# Minibinder substitutions against a GerMN domain-containing protein

The target was a GerMN domain-containing protein from Micromonosporaceae.

Target sequence: MRRVLPLVPLLLLAGCGIPLDDAPREPDNPRPYRSGTAPAPGVGSAVERLCLVKDDRIVRVQRRLPTTRTAPEQLADLFGGPNAAEQADGYTSALTGGLPAPRLTMDGAAAVVEIGDWTAHGARSDQVLAFGQIVCTLTTRPEVGTVEFTSGGEPISVPRADLSLSDRPLTIVDYDELIT

Starting binder: SVLRRIREFIQHYIEIVNWFRNTDEEDQQQPVSTEEERRQRERRRQRRIRLAQRQLRKLRRRFIQFLRDVQ

The predicted pose of the binder on its target:
């Protein structure tokens, strides 16, 4: 303690630009008004898993579908957001609001997601949840071991759930504390 | 080493602060034209604050535990 005390006060003074005392909770809950069509019937033997947001946490949901989705189709379904039944249950998505559909390629067990100039769009505050939703969703697939992100074909660093930056392939573990 | 661990704590702290600052500045620079848009921006800001505060509290707890372990 004594020899490290000069460094400790800097960390304990954390919050320059970030309030450390939490404000009262926002009393108004956002309502998902972006209902799609009525939920598809639960008919079909294929199951699709998507990771949506509820109460600032990433939550897995299931859909029953007539046919098995490919990984690109699963990702497109994720970007489409919650269906009406899911919205009624309080699910939202950090991936809505004009984000371009990403290109997905598989390199062995790595799912490579090309997001283009994604960081220039208006979903800034939800970026950790957005990346977490993608990693959570794709890693439901047995053929996907890791997820990587590119912009303009170049690897990018993305935030983990602990808000550290990662320049390595991501797994569900990197977002575990946000997942319920 | 002790110094390596301290450097890692400082680096993680810097990453949290930079994440908050960068995302907050970009969100606040977005033009808003309706009251609903202003409320949505404020809700996103409050979520951002909650996420950063959670990680800073965790980092502080881990750092305090580290200091106990080196004594």
């Amino acid at each position: 303690m004594r020899r490290v005390l000069p460094l400790v006060p800097l960390l304990l003074l954390a919050g320059c630009g970030i309030p450390l005392d939490d404000a009262p909770r926002e009393p108004d809950n956002p309502r998902p008004y972006r209902s799609g069509t009525a939920p598809a019937p639960g008919v079909g033997s294929a199951v699709e898993r998507l990771c949506l947001v509820k109460d600032d946490r990433i939550v897995r949901v299931q859909r029953r579908l007539p046919t098995t989705r490919t990984a690109p189709e699963q990702l497109a379904d994720l970007f489409g957001g919650p269906n009406a039944a899911e919205q009624a249950d309080g699910y939202t998505s950090a991936l809505t609001g004009g984000l371009p559909a990403p290109r997905l390629t598989m390199d062995g067990a790595a799912a490579v997601v090309e997001i283009g100039d994604w960081t220039a769009h208006g979903a800034r505050s939800d970026q950790v949840l957005a990346f977490g939703q993608i990693v959570c969703t794709l890693t439901t697939r047995p053929e996907v071991g890791t997820v990587e992100f590119t912009s303009g074909g170049e690897p990018i660093s993305v935030p983990r759930a602990d808000l550290s930056l990662s320049d390595r392939p991501l797994t569900i573990v990197d977002y575990d504390e946000l997942i319920t | 080493s002790v110094l390596r661990r301290i450097r890692e704590f400082i680096q993680h702290y810097i990453e949290i602060v930079n994440w908050f600052r960068n995302t907050d500045e970009e969100d606040q620079q977005q033009p808003v034209s309706t009251e609903e848009e202003r409320r949505q921006r404020e809700r996103r800001r409050q979520r951002r604050i909650r996420l950063a505060q959670r990680q800073l509290r965790k980092l502080r707890r881990r750092f305090i535990q580290f200091l106990r372990d080196v004594q």

All structures and binding effects described here were predicted by computation, not measured.

## Around the target's Ser125, Asp126 and Asp56

The Asp27→Gln candidate was compared with the starting binder, the current lead, and its predicted binding was judged equivalent. Asp27, in binder helix 1, had only grazed the target's Ser125, and glutamine made no lasting contact, so apparently little was at stake. The substitution was set aside.

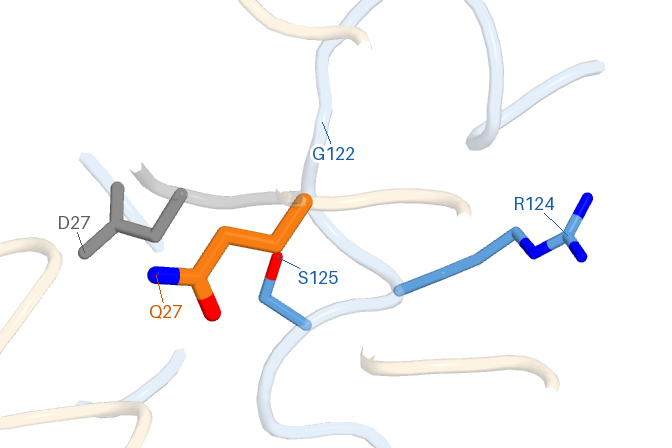
Asp27→Gln near the target's Gly122, Arg124 and Ser125, with the old side chain gray, the new one orange and target residues blue. Dashes in these pictures mark polar contacts in a single prediction; some don't hold up in repeat predictions, and the text doesn't count them.

For Phe20→Leu with Arg47→Met, predicted affinity was lower than the current lead's. In binder helix 2, Arg47 had formed salt bridges with the target's Asp56 and Asp126 and rested against Leu129. Methionine lay against Asp56 and Leu129 but had no charge to offer the aspartates. That loss was a plausible cause, although the binder's Leu20 also gave up most of the phenylalanine's contact with target Ile18.

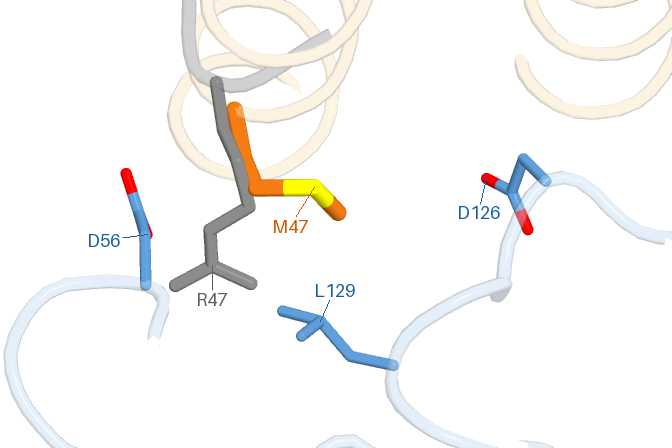
Arg47→Met beside the target's Asp56, Asp126 and Leu129.

All told, Glu42→Met with Arg54→Asp was expected to bind no differently. Binder position 42 stayed clear of the target. Replacing Arg54 removed a positive charge near the target's Arg57, and binder Glu15 gained a hydrogen bond to the backbone of target Leu165. Neither brought a net benefit, and the lead stood.

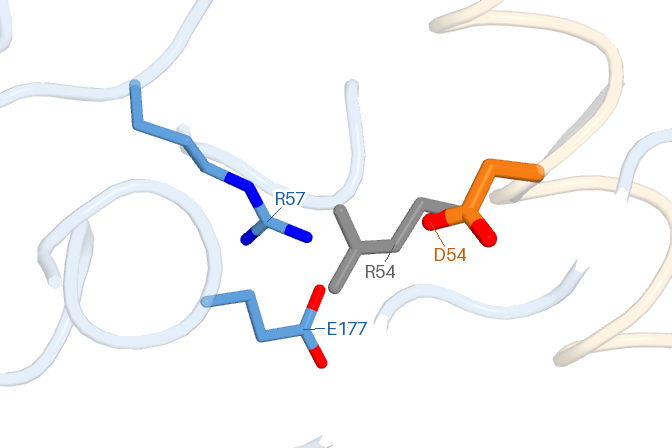
Arg54→Asp with the target's Arg57 and Glu177.

Introduced together, Val17→Ala, Arg43→Tyr and Arg47→Asn were a large setback for predicted binding. The complex could not be modelled reliably, leaving no new contacts to read. Binder Val17 had merely brushed target Ile18, and Arg43 had held nothing consistently. Suspicion therefore fell on position 47, where short, neutral asparagine could not reproduce the salt bridges, though this substitution was not isolated.

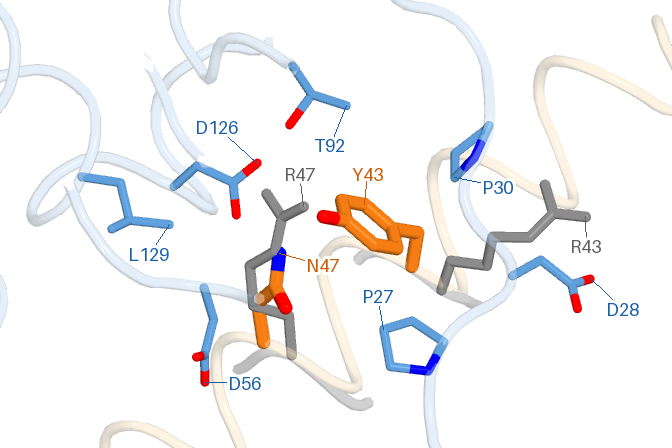
Arg47→Asn and Arg43→Tyr, with target residues including Asp56, Asp126 and Leu129.

## The target's Asp162–Leu165 stretch and Glu177

The candidate carrying Arg39→His, Gln55→Glu and Arg60→Lys was predicted to be a much looser binder than the current lead. No trustworthy arrangement of the complex emerged. Binder Gln55 had lain against the target's Asp162 and Leu163 and hydrogen-bonded to Glu177, so glutamate there may have been repelled by the acidic neighbours. Binder Arg60 had also touched target Leu12, while Arg39 had no regular partner; the blame could not be divided.

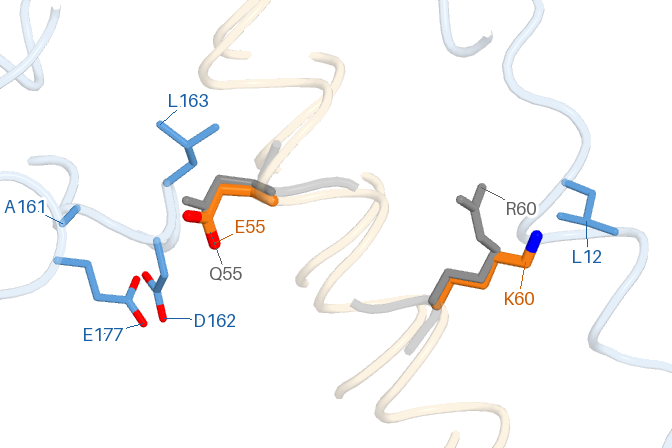
Gln55→Glu and Arg60→Lys, with target residues including Leu12, Asp162, Leu163 and Glu177.

The Glu15→Gln, Glu35→Pro candidate showed essentially unchanged predicted binding and was not kept. Binder Gln15 retained the contact with target Ser164 and added packing and a backbone hydrogen bond at Leu165; position 35 remained out of contact. Binder Arg48 gained a hydrogen bond to target Ser125, but binder Trp19 lost target Val128, and binder Glu26 lost its salt bridge to target Arg124. Gains and losses may have cancelled.

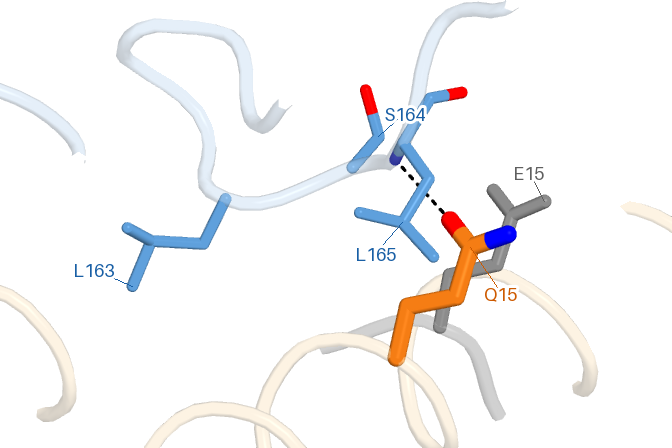
Glu15→Gln beside the target's Leu163, Ser164 and Leu165.

His12→Arg, Trp19→Val and Arg44→Thr were assessed together against the current lead, and predicted binding was judged far worse. The candidate had no dependable bound structure. The binder's Trp19 had covered the target's Val128, Pro159 and Leu163, a hydrophobic patch that valine was probably too small to span. However, binder His12 had hydrogen-bonded to the backbone of target Asp162 and touched Ser164, and binder Arg44 had leaned on target Ser125, so any of these could have contributed.

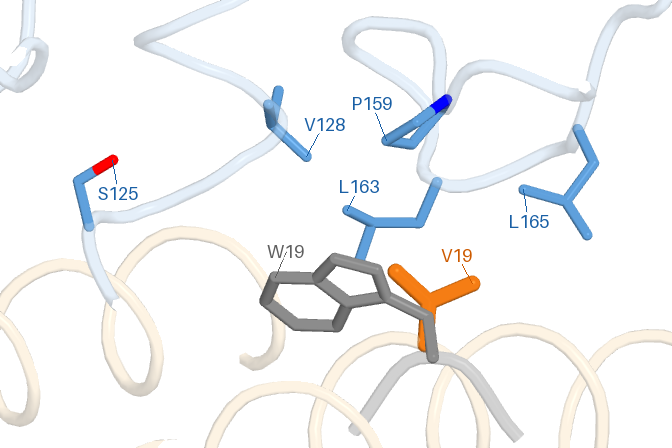
Trp19→Val among target residues including Val128, Pro159 and Leu163.

## The target's N-terminal segment

With Asp27→Gln, Arg48→Gln and Phe63→Leu, computed affinity was similar to the current lead's, which stayed in place. Binder positions 27 and 48 only skimmed the target before and after. Phe63 had packed against the target's Val8 and Leu11, and the smaller leucine let go of both. Meanwhile binder Leu51 gained target Leu163, and binder Arg47 lost target Leu129. The N-terminal contact appeared dispensable, or its loss was offset.

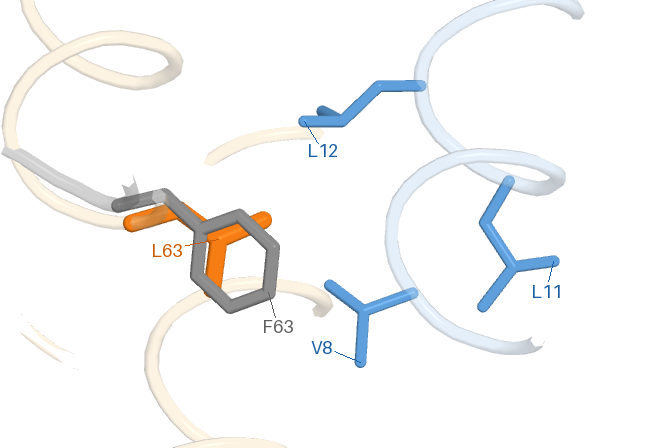
Phe63→Leu near the target's Val8, Leu11 and Leu12.

Overall, Arg44→Leu with Ile49→Val was predicted to bind about as strongly as the current lead and was set aside. Binder Val49 still reached target Pro19, while Leu44 dropped the arginine's contact with target Ser125. This suggested that Arg44 was not essential, and pointed toward His12 or Trp19 in the earlier candidate that changed all three.

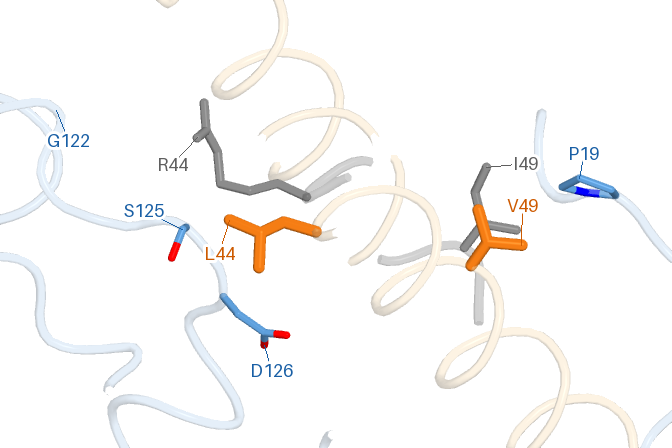
Arg44→Leu and Ile49→Val, with the target's Pro19, Gly122, Ser125 and Asp126.

Ile16→Val with Gln53→Glu was a neutral change for modelled binding and was not retained. Binder Val16, though smaller, still packed against target Leu163. Binder Glu53 lost the glutamine's contacts with target Pro19 and Leu20, including a hydrogen bond to the Pro19 backbone, which a charged carboxylate cannot donate. Again, the target's N-terminal segment seemed to contribute little.

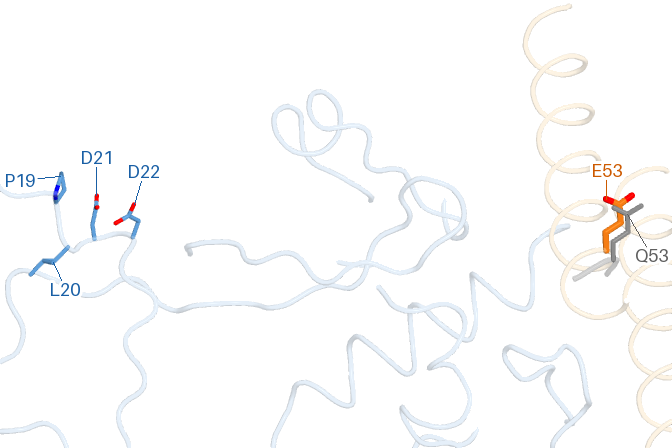
Gln53→Glu near the target's Pro19, Leu20, Asp21 and Asp22.

## The target's Arg124 and Ser125

Glu26→Ala was evaluated alone, and the result was a predicted tighter binder than the current lead, which it replaced. Glu26, in binder helix 1, had packed against the target's Arg124 and formed a salt bridge with it; alanine made no persistent contact. The contacts did not explain the gain. Alanine's preference for helices may have helped, and exposed salt bridges often yield little because both charges must shed water.

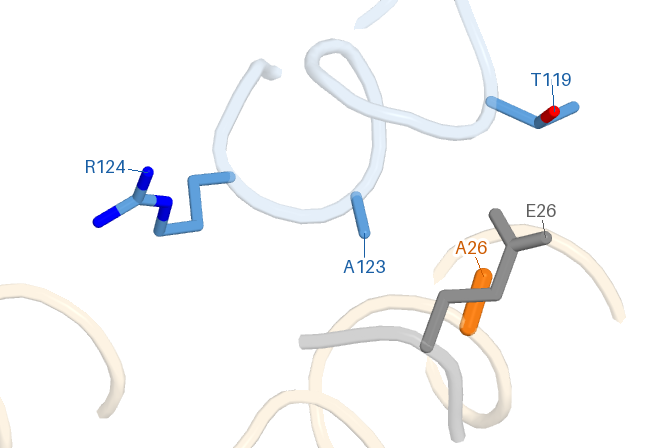
Glu26→Ala near the target's Thr119, Ala123 and Arg124.

The Thr23→Ser, Arg57→Gln candidate showed better predicted binding and became the current lead. Binder Thr23 had only brushed the target's Ser125 and Gln127, whereas serine settled against Ser125, perhaps because it lacked threonine's methyl branch. The binder's Gln57 shed the arginine's faint contacts with target Asp22 and Arg25. Binder Gln53 and Leu56 also lost their packing with target Pro19 and Leu20, respectively. Neither substitution could be credited alone.

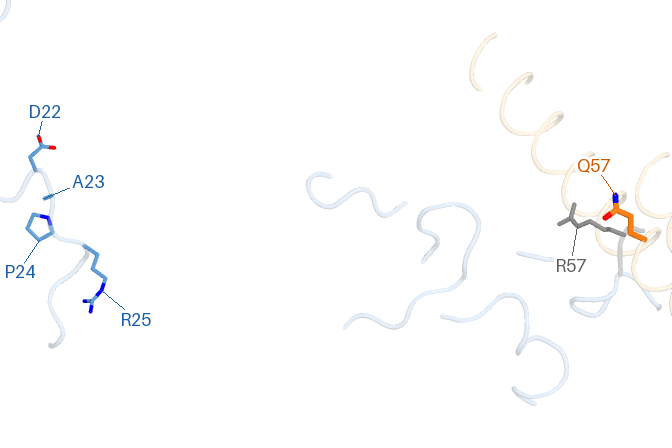
Arg57→Gln near the target's Asp22, Ala23, Pro24 and Arg25.

## The target's Leu163 and the edges of the interface

Ile16→Met, Asn22→Glu and Ala52→Phe were compared jointly with the current lead; predicted binding was judged better, and all three were carried forward. Binder Met16 packed against target Leu163 as isoleucine had, Phe52 only grazed it as alanine had, and position 22 remained free. However, the binder shifted on the target, bringing its Leu51 onto target Val128 and Leu163 and its Ala26 onto target Ser125. The gain may have come from this reseating.

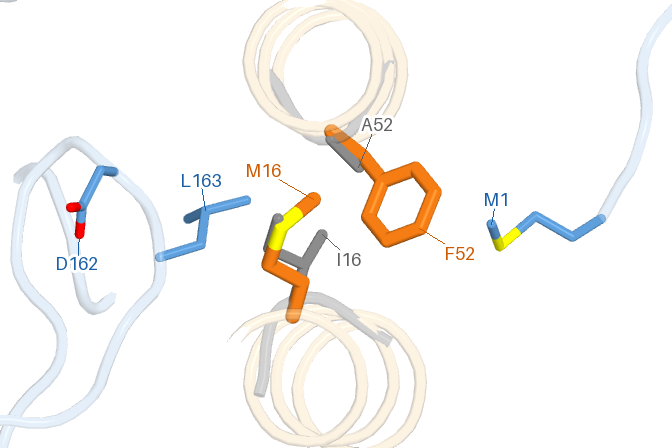
Ile16→Met and Ala52→Phe, with the target's Met1, Asp162 and Leu163.

For Met16→Ile, Ser23→Thr and Phe52→Val, predicted affinity was far lower than the current lead's. The binder moved again. Its Ile16 kept target Leu163, while Val52 and Gln53 met target Ile18. Binder Thr23 lost the packing against target Ser125, only skimming Ala123, Arg124 and Gln127. Binder Ala26 also left Ser125, and binder Arg48 lost a hydrogen bond to its backbone. Separation from Ser125 was a likely cause, though no single substitution could be blamed.

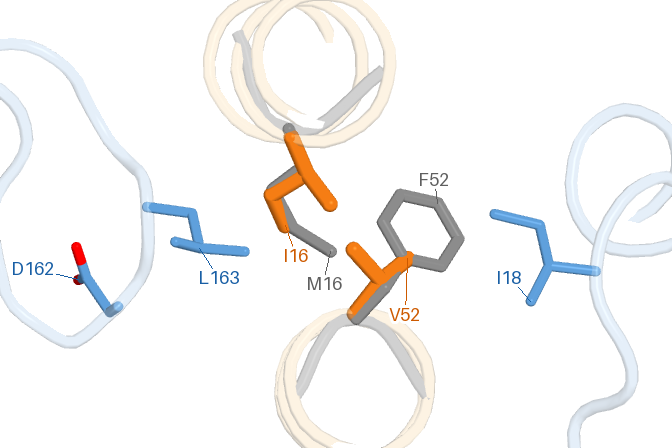
Met16→Ile and Phe52→Val near the target's Ile18, Asp162 and Leu163, with the old binder laid onto the new pose.

Taken together, Glu15→Asp, Phe20→His and Gln29→Ile were expected to leave binding about the same, and the lead stood. Despite a shift in the binder's position, its Asp15 kept the packing and backbone hydrogen bond at target Leu165 and also touched Ser164. Binder position 20 was out of contact before and after, and Ile29 lost only a glancing contact with target Arg124.

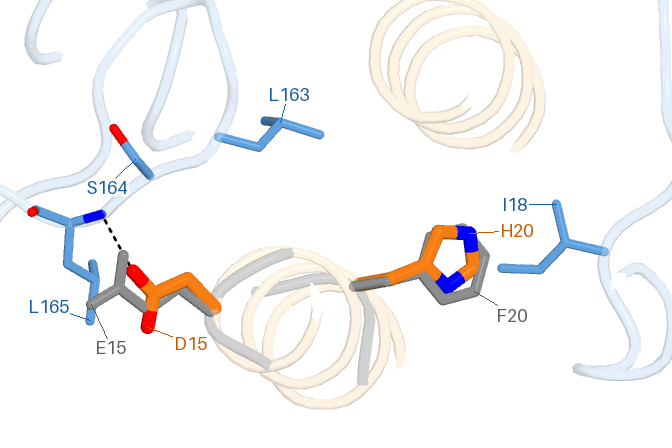
Glu15→Asp and Phe20→His with the target's Ile18, Leu163, Ser164 and Leu165, the old binder laid onto the new pose.

Introduced into the current lead, Ser23→Ala with Phe52→Met was a setback for predicted binding. Binder Ala23 still sat against target Ser125, and Met52 still grazed target Leu163, so the contacts offered no clear explanation. The binder did shift, and either the serine's hydroxyl or the phenylalanine's rigid ring may have helped to seat it.

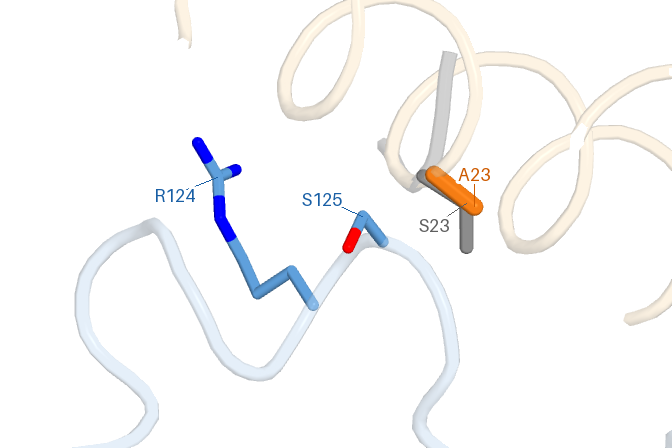
Ser23→Ala beside the target's Arg124 and Ser125.

Asp69→Glu gave a binder predicted to be about as tight as the current lead, and was not adopted. Near the end of binder helix 2, neither residue made lasting contact with the target. The binder shifted, but this charge-preserving substitution had no evident effect on computed binding.

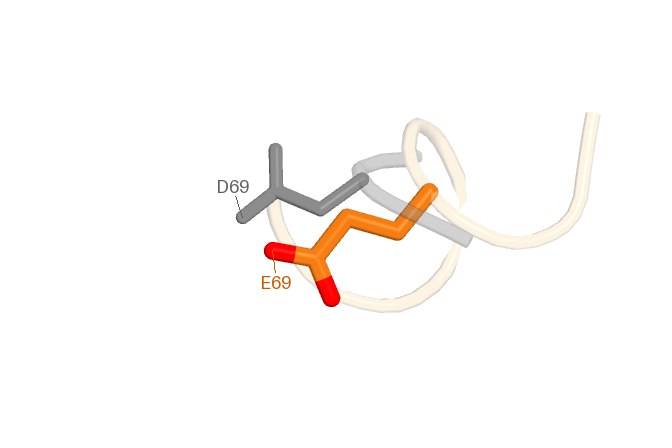
Asp69→Glu, with no target residue close enough to be drawn.

## What the target wanted from a binder

The best design carried Ile16→Met, Asn22→Glu, Thr23→Ser, Glu26→Ala, Ala52→Phe and Arg57→Gln. It had a confidently modelled interface and was predicted to bind far better than the starting binder.

Final binder: SVLRRIREFIQHYIEMVNWFRESDEADQQQPVSTEEERRQRERRRQRRIRLFQRQLQKLRRRFIQFLRDVQ

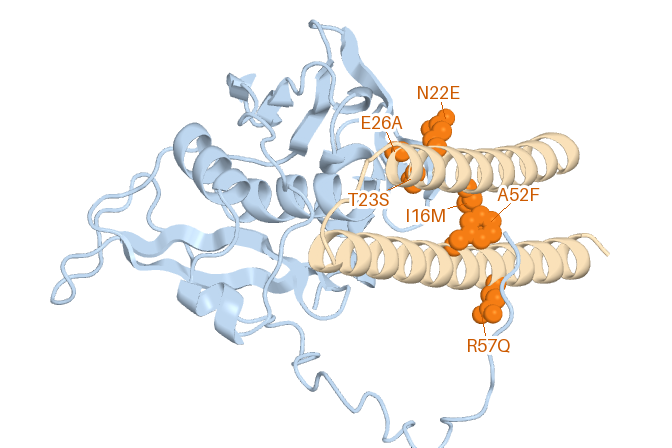
The final complex, with the target pale blue, the binder pale orange and side chains that differ from the start as orange spheres.

The predictions favored hydrophobic cover for the target's Val128, Pro159 and Leu163, supplied by binder Trp19, Met16 and Leu51. Beside this patch, binder His12 and Glu15 hydrogen-bonded to the target backbone at Asp162 and Leu165, and position 15 also tolerated glutamine or aspartate. The target's acidic residues suited positive or neutral polar partners on the binder: Arg47 for Asp56 and Asp126, Arg50 for Asp56, and Lys58 and Gln55 for Glu177. Several of these roles rested on modelled contacts alone.

Near the target's Arg124 and Ser125, the predictions favored small side chains, binder Ser23 and Ala26, with binder Arg48 bonding to the Ser125 backbone. They also favored keeping binder Ser23 and Phe52 together, although only Glu26→Ala was shown to help on its own.

The binder changes to avoid, each seen only in combination, were removing the charge at position 47, placing an acid at 55, and shrinking Trp19 or replacing His12. Contacts with the target's N-terminal segment appeared expendable, and the final modelled interface did without them.